# Fitting an antibody to a helical face of a DUF982 protein

How does an antibody hold on to a surface where aromatic and aliphatic side chains alternate with alanine and glycine, and charged residues lie close by? Its loops have to match an uneven, greasy shape while finding a suitable place for every polar group. That is the problem posed by our target, a DUF982 domain-containing protein from an unclassified Mesorhizobium. Every structure and effect here is computed, and none has been confirmed by experiment.

The target sequence: MEGDVRHNISDVQAAREQLVQWTKRGPKWYLAAGACLASIDGKLPPHVARRAFIEAGIEEGTLLYDPEG

The starting antibody Fv: VH: QVQLQQSGAELVKPGASVKLSCKASGYTFTDYQMQWVKQRPGQGLEWIGEIFPAIGLINYNQKFKGKATLTVDTSSSTAYMQLSSLTSEDSAVYYCANREAVIDYWGQGTTLTVSS VL: DVVMTQTPLSLPVSLGDQASISCRSSQSLSDSLNPNPLHWYLQKPGQSPKLLIYKVSNRASGVPDRFSGSGSGTDFTLKISRVEAEDLGVYFCSQSRILSATFGGGTKLEIK

Computed backbone of the complex, before any changes:
Amino acid sequence: MEGDVRHNISDVQAAREQLVQWTKRGPKWYLAAGACLASIDGKLPPHVARRAFIEAGIEEGTLLYDPEG
Amino acid sequence: QVQLQQSGAELVKPGASVKLSCKASGYTFTDYQMQWVKQRPGQGLEWIGEIFPAIGLINYNQKFKGKATLTVDTSSSTAYMQLSSLTSEDSAVYYCANREAVIDYWGQGTTLTVSS
Amino acid sequence: DVVMTQTPLSLPVSLGDQASISCRSSQSLSDSLNPNPLHWYLQKPGQSPKLLIYKVSNRASGVPDRFSGSGSGTDFTLKISRVEAEDLGVYFCSQSRILSATFGGGTKLEIK
């Protein structure tokens, strides 16, 4: 768990930098932005921020679904 | 149409607690952050904090930590703010408002009077 | 914490005058994640605040073109080219960086 926290924080910082580049900025984008900043601050588990980031990427059109799951 | 319907005026004694409500309709409740704002008579607007209903993240203005407690009930699309240890300084109109990029839609306000 | 300072606190005008309201932030509002997060609200007596200008210079829906916003960094201005009676009330600037919001102290626009 604690080793995952360090790895997960790095992933969240990368996600935040990707969010800066996105343009549609609908509701999922703002959720992800808040979640990423809160996770970097240690106020939110990284997996919650990662889930929000995925939804923002689908909203932006830059992440692909795997329809089989 | 977005609507935020706030609970009615409250008259309470010092030292008590009160729980104010804000029922949302006309939009997907979990898509937007619910804001709370204080306005004392004849004074400006003070941001109390926000709650992200989808994930339960709460972000307080430091001035209101320990005074305000924000919660939501997503099944009823309702946000709540509890104010504790009330003093006359807490007498104000309290607004809820939703936010995406900017605070856009506001409730009608709830007047709280703290009186001996 | 970002502090928003408005001047003047009271702005008496005659109808038809130009009005100018200043808002200064304690730190730059330029932010790569959420650029230009400076907004203006009008609150008329007995009403909730209403969004007037968002992201420095964009008029909200239904806002007349006599309202304009400008500025960058720490210094922002709201201008009303010809004040009408319906414009009277208290104007607030606000910043809304991610996980942050602050309001200015307000400027009361009133008749001389």

The prefixes H: and L: mark the antibody's heavy and light chains, each numbered sequentially, and target residues have no prefix. At the start, the heavy-chain loops and CDR-L3 gather around the target helix running from Pro27 to Ala38, while CDR-L1 also reaches Val20 and Arg25. Each round modifies the best design so far and is compared with it.

## Round 1: H:L57V

With H:L57V, predicted binding is much weaker. H:Leu57, in CDR-H2, rests against Ala38, and the valine variant yields no reliable pose. Valine is shorter and branches nearer the backbone, so it may be unable to reach that small residue. We keep leucine.

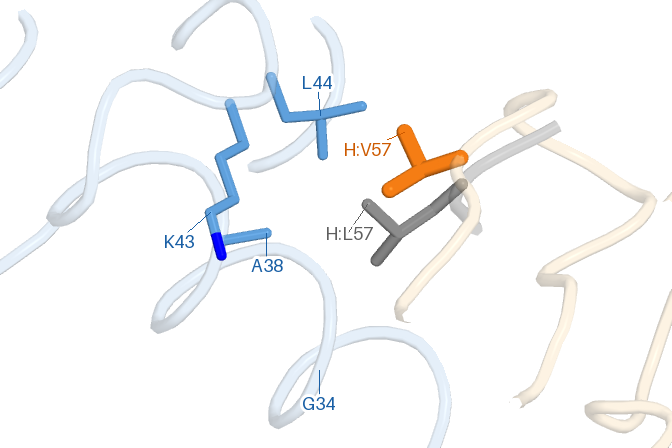
H:L57V laid onto the earlier pose near Gly34, Ala38, Lys43 and Leu44, with the old side chain gray, the new one orange and target residues blue. In every panel, a dashed line is a polar contact in that particular model; the description keeps to bonds found in a majority of the models.

## Round 2: H:Y32F/L:L33K

The pair H:Y32F/L:L33K is expected to hurt badly. H:Tyr32 in CDR-H1 lies against Pro27, while L:Leu33 in CDR-L1 nestles among Val20, Trp29 and Leu37 and hydrogen-bonds to Arg25 through the backbone. The variant cannot be placed with confidence. A charged lysine among those nonpolar residues is a plausible cause, but we cannot separate it from the lost tyrosine hydroxyl. Both are dropped.

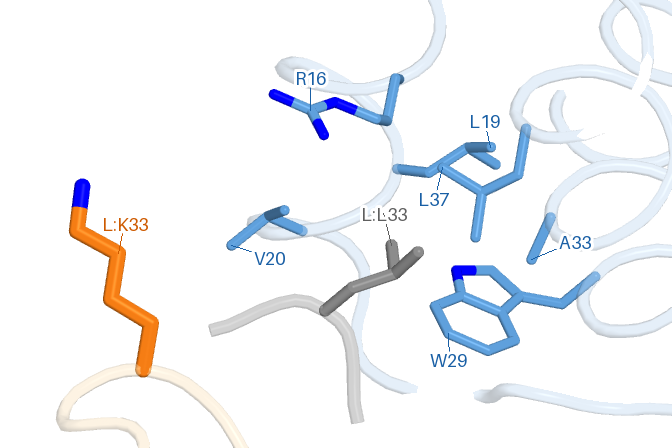
L:L33K laid onto the earlier pose, with Val20, Trp29 and Leu37.

## Round 3: L:P35I

Predicted affinity decreases sharply with L:P35I. L:Pro35 only grazes Arg25, so its contacts hardly explain why the modelled pose becomes uncertain. Proline restricts the backbone, and perhaps it holds CDR-L1 in shape. It stays.

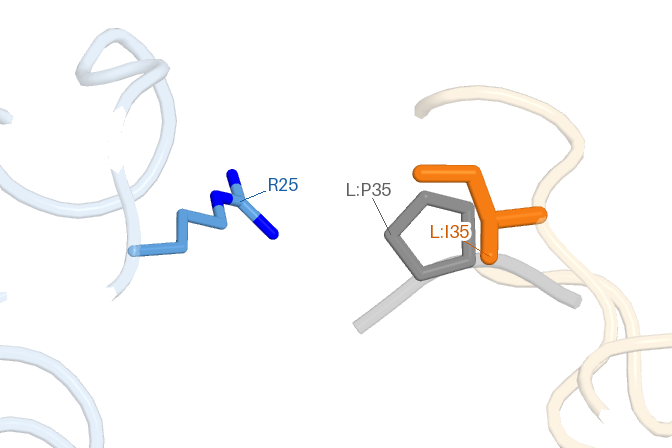
L:P35I laid onto the earlier pose beside Arg25.

## Round 4: H:I55M/L:L33V

Combining H:I55M/L:L33V makes predicted binding far weaker. H:Ile55 in CDR-H2 ordinarily touches Leu31 and Val48, and L:Leu33 sits in its nonpolar cluster. Both replacements remain hydrophobic, yet no dependable pose emerges. Methionine's flexibility or valine's shorter reach could be responsible, and we keep neither.

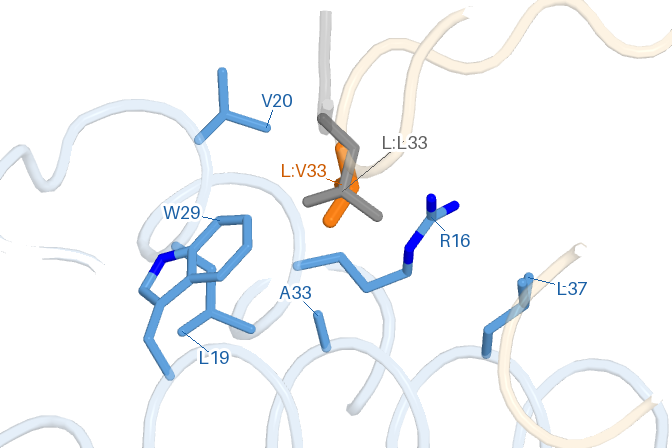
L:L33V with Val20, Trp29 and Leu37.

## Round 5: L:L99F

L:L99F is expected to hurt a great deal. L:Leu99, in CDR-L3, lies across Gly34, Leu37 and Ala38, and with phenylalanine the binding position is unresolved. A rigid ring may be too bulky this close to the helix. Leucine remains.

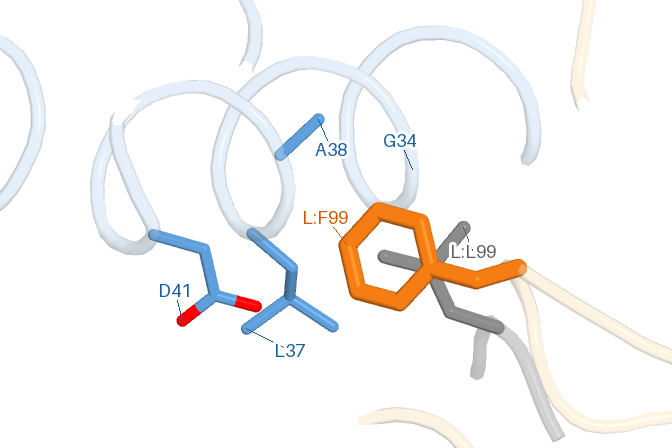
L:L99F with Gly34, Leu37, Ala38 and Asp41.

## Round 6: H:F52D/L:S32T

For H:F52D/L:S32T, predicted affinity decreases steeply. H:Phe52 in CDR-H2 covers Leu31 and Gly34, whereas L:Ser32 in CDR-L1 just brushes Val20 and Arg25. The variant has no trustworthy pose. Trading an aromatic ring for a charge on a nonpolar patch looks the likelier cause, though the pair cannot establish that. We discard both.

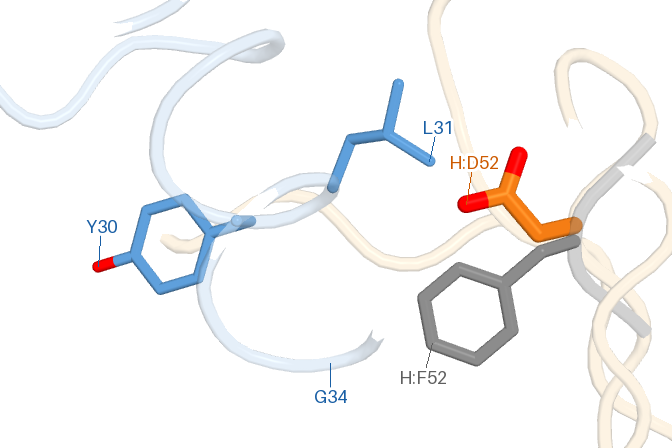
H:F52D laid onto the earlier pose, with Tyr30, Leu31 and Gly34.

## Round 7: H:E100Q

With H:E100Q, predicted binding is stronger. In CDR-H3, glutamate lies against Gly26, Pro27 and Tyr30 without forming a salt bridge. Glutamine keeps Pro27 and Tyr30 and loses Gly26, so added contact is not the explanation. A neutral amide may simply cost less to shield from water than an unpaired charge. This becomes the best design so far.

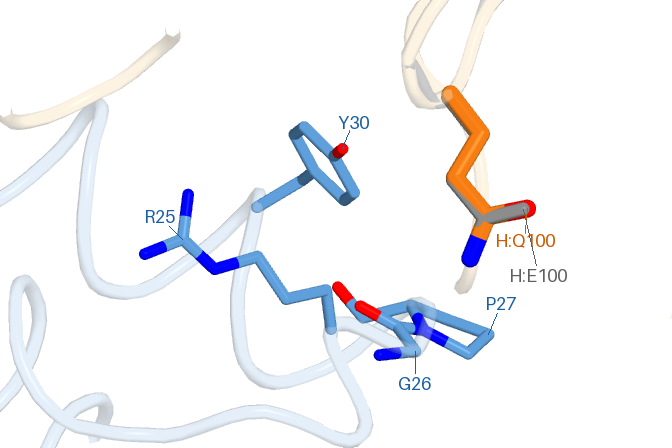
H:E100Q with Arg25, Gly26, Pro27 and Tyr30.

## Round 8: L:S32L/L:I98R

Together, L:S32L/L:I98R are expected to hurt severely. L:Ser32 is peripheral, but L:Ile98 in CDR-L3 fits against Tyr30, Ala33 and Leu37. No convincing pose remains. Arginine's long, charged side chain seems ill suited to that hydrophobic patch, although this round alone cannot assign the blame. Neither substitution is kept.

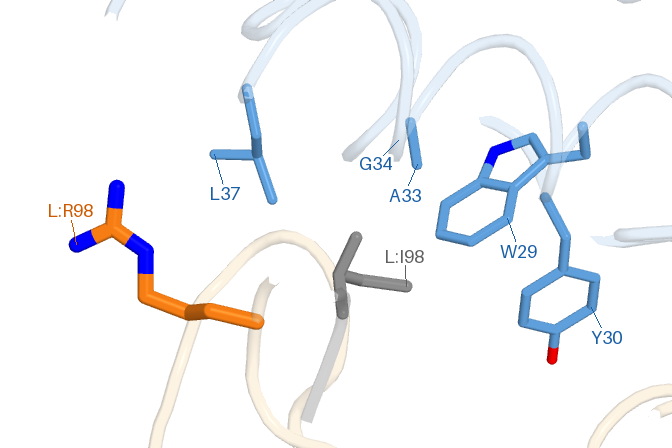
L:I98R with Trp29, Tyr30, Ala33, Gly34 and Leu37.

## Round 9: H:A101P

H:A101P leaves predicted binding essentially unchanged. Alanine and proline both sit against Tyr30, so this CDR-H3 position appears to accept a ring without profiting from it. We stay with alanine.

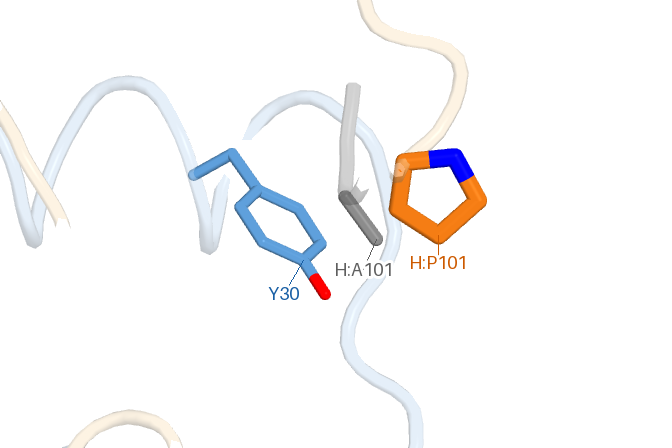
H:A101P beside Tyr30.

## Round 10: L:S32L

On its own, L:S32L makes little difference to predicted affinity. Leucine, like serine, only skims Val20 and Arg25, so its extra nonpolar surface apparently goes unused. Serine stays, and we can now infer that L:I98R drives the loss in round 8.

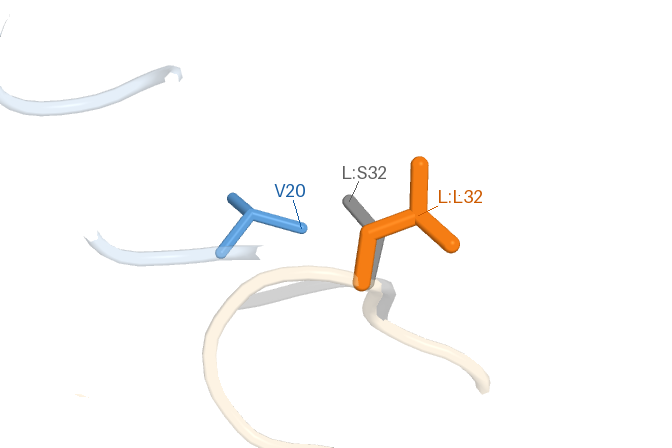
L:S32L beside Val20.

## Round 11: H:L57S

Predicted binding is far weaker with H:L57S. Serine removes most of the side chain that meets Ala38, and the pose becomes unreliable. Taken with valine, this suggests that the position needs reach. We retain leucine.

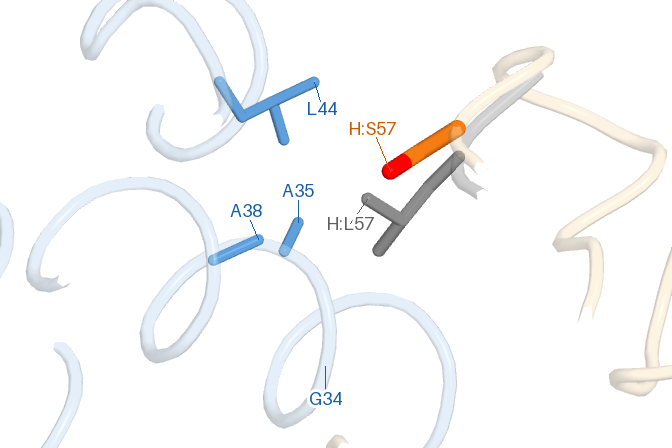
H:L57S with Gly34, Ala35, Ala38 and Leu44.

## Round 12: L:L99F

When L:L99F is made in the design carrying H:Gln100, predicted affinity decreases. This time there is a pose to inspect: phenylalanine keeps leucine's contact with Gly34 but loses Leu37 and Ala38. The larger side chain touches less of the helix, which supports a shape mismatch. It is set aside again.

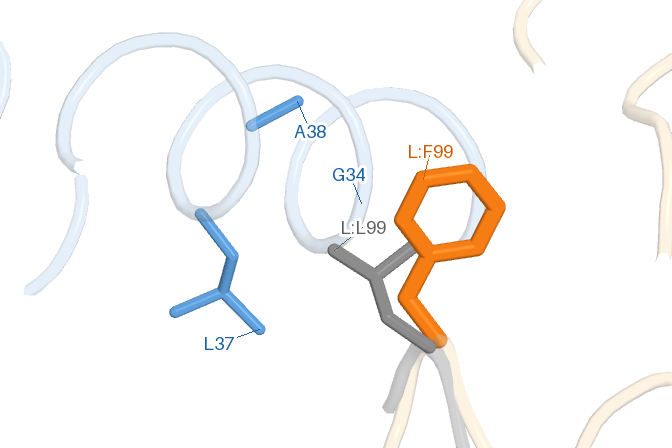
L:L99F with Gly34, Leu37 and Ala38.

## Round 13: L:S32D

L:S32D is expected to help. Where serine makes only glancing contacts, aspartate forms a salt bridge with Arg16 and settles against Val20. It also comes close to the like charge of Glu17, but the new ion pair presumably outweighs that repulsion. Since leucine gains nothing here, charge seems more useful than bulk. We carry L:Asp32 forward alongside H:Gln100.

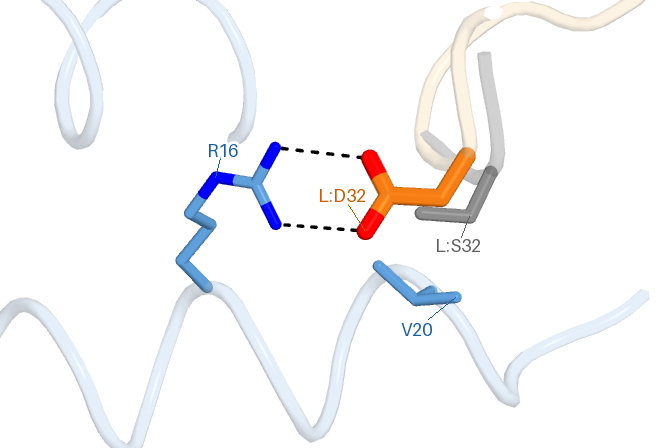
L:S32D with Arg16 and Val20.

## Round 14: L:L99T

Predicted affinity holds about level with L:L99T. Threonine keeps Leu37 but gives up Gly34 and Ala38. Elsewhere, L:Leu33 picks up Leu19 and L:Ile98 picks up Trp29, while H:Ala54 loses Leu31. These shifts may offset one another, and the position seems to accept a smaller residue more readily than a larger one. Leucine is kept.

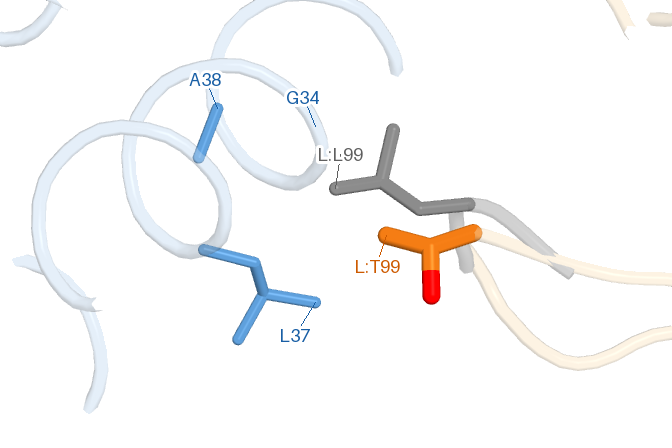
L:L99T with Gly34, Leu37 and Ala38.

## Round 15: H:L57Y/H:A101E

With H:L57Y/H:A101E, predicted affinity increases. H:Tyr57 preserves leucine's contact with Ala38 and extends to Lys43 and Leu44 in a target loop, consistent with a need for reach. H:Glu101 lies against Tyr30, as alanine does, and adds a hydrogen bond to it. Either or both could account for the gain, and we keep the pair.

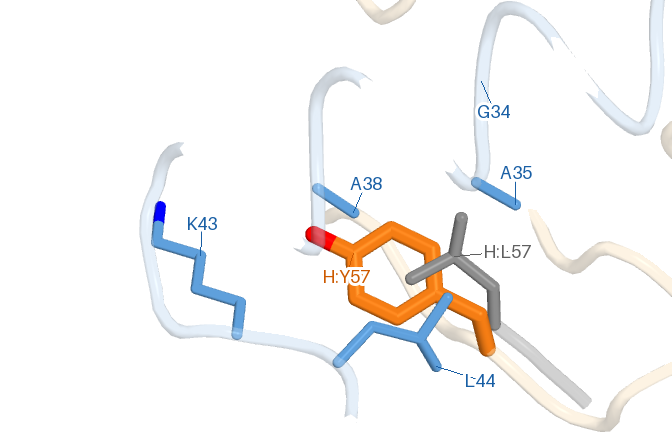
H:L57Y with Gly34, Ala35, Ala38, Lys43 and Leu44.

## What this target wants from a binder

The best design overall carries H:L57Y/H:E100Q/H:A101E/L:S32D. Its interface is modelled with confidence, and its predicted binding is much stronger than that of the starting antibody.

Its sequence: VH: QVQLQQSGAELVKPGASVKLSCKASGYTFTDYQMQWVKQRPGQGLEWIGEIFPAIGYINYNQKFKGKATLTVDTSSSTAYMQLSSLTSEDSAVYYCANRQEVIDYWGQGTTLTVSS VL: DVVMTQTPLSLPVSLGDQASISCRSSQSLSDDLNPNPLHWYLQKPGQSPKLLIYKVSNRASGVPDRFSGSGSGTDFTLKISRVEAEDLGVYFCSQSRILSATFGGGTKLEIK

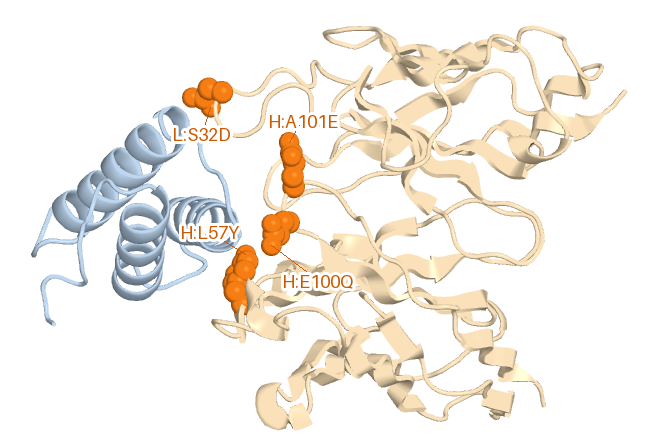
The whole final complex, with the target pale blue, the binder pale orange and side chains that differ from the start as orange spheres.

The predictions favor preserving a closely fitted hydrophobic core. H:Phe52, H:Ala54 and H:Ile55 surround Leu31, L:Leu33 meets Val20, Trp29 and Leu37, and L:Ile98 covers Tyr30, Ala33 and Leu37. Evidence from substitutions is clearest for L:Ile98, since H:Phe52, H:Ile55 and L:Leu33 change only in pairs and H:Ala54 is never varied. Beside Leu37, the predictions favor a modest side chain at L:99, leucine or threonine, and near Ala38 a long one at H:57.

Among polar groups, they favor a neutral amide at H:100 and charges that have partners: aspartate at L:32 facing Arg16, and possibly glutamate at H:101 bonding to Tyr30. They argue against putting charge into the nonpolar core, shortening H:Leu57, placing phenylalanine at L:99, or exchanging L:Pro35 for isoleucine, however little that proline touches the target.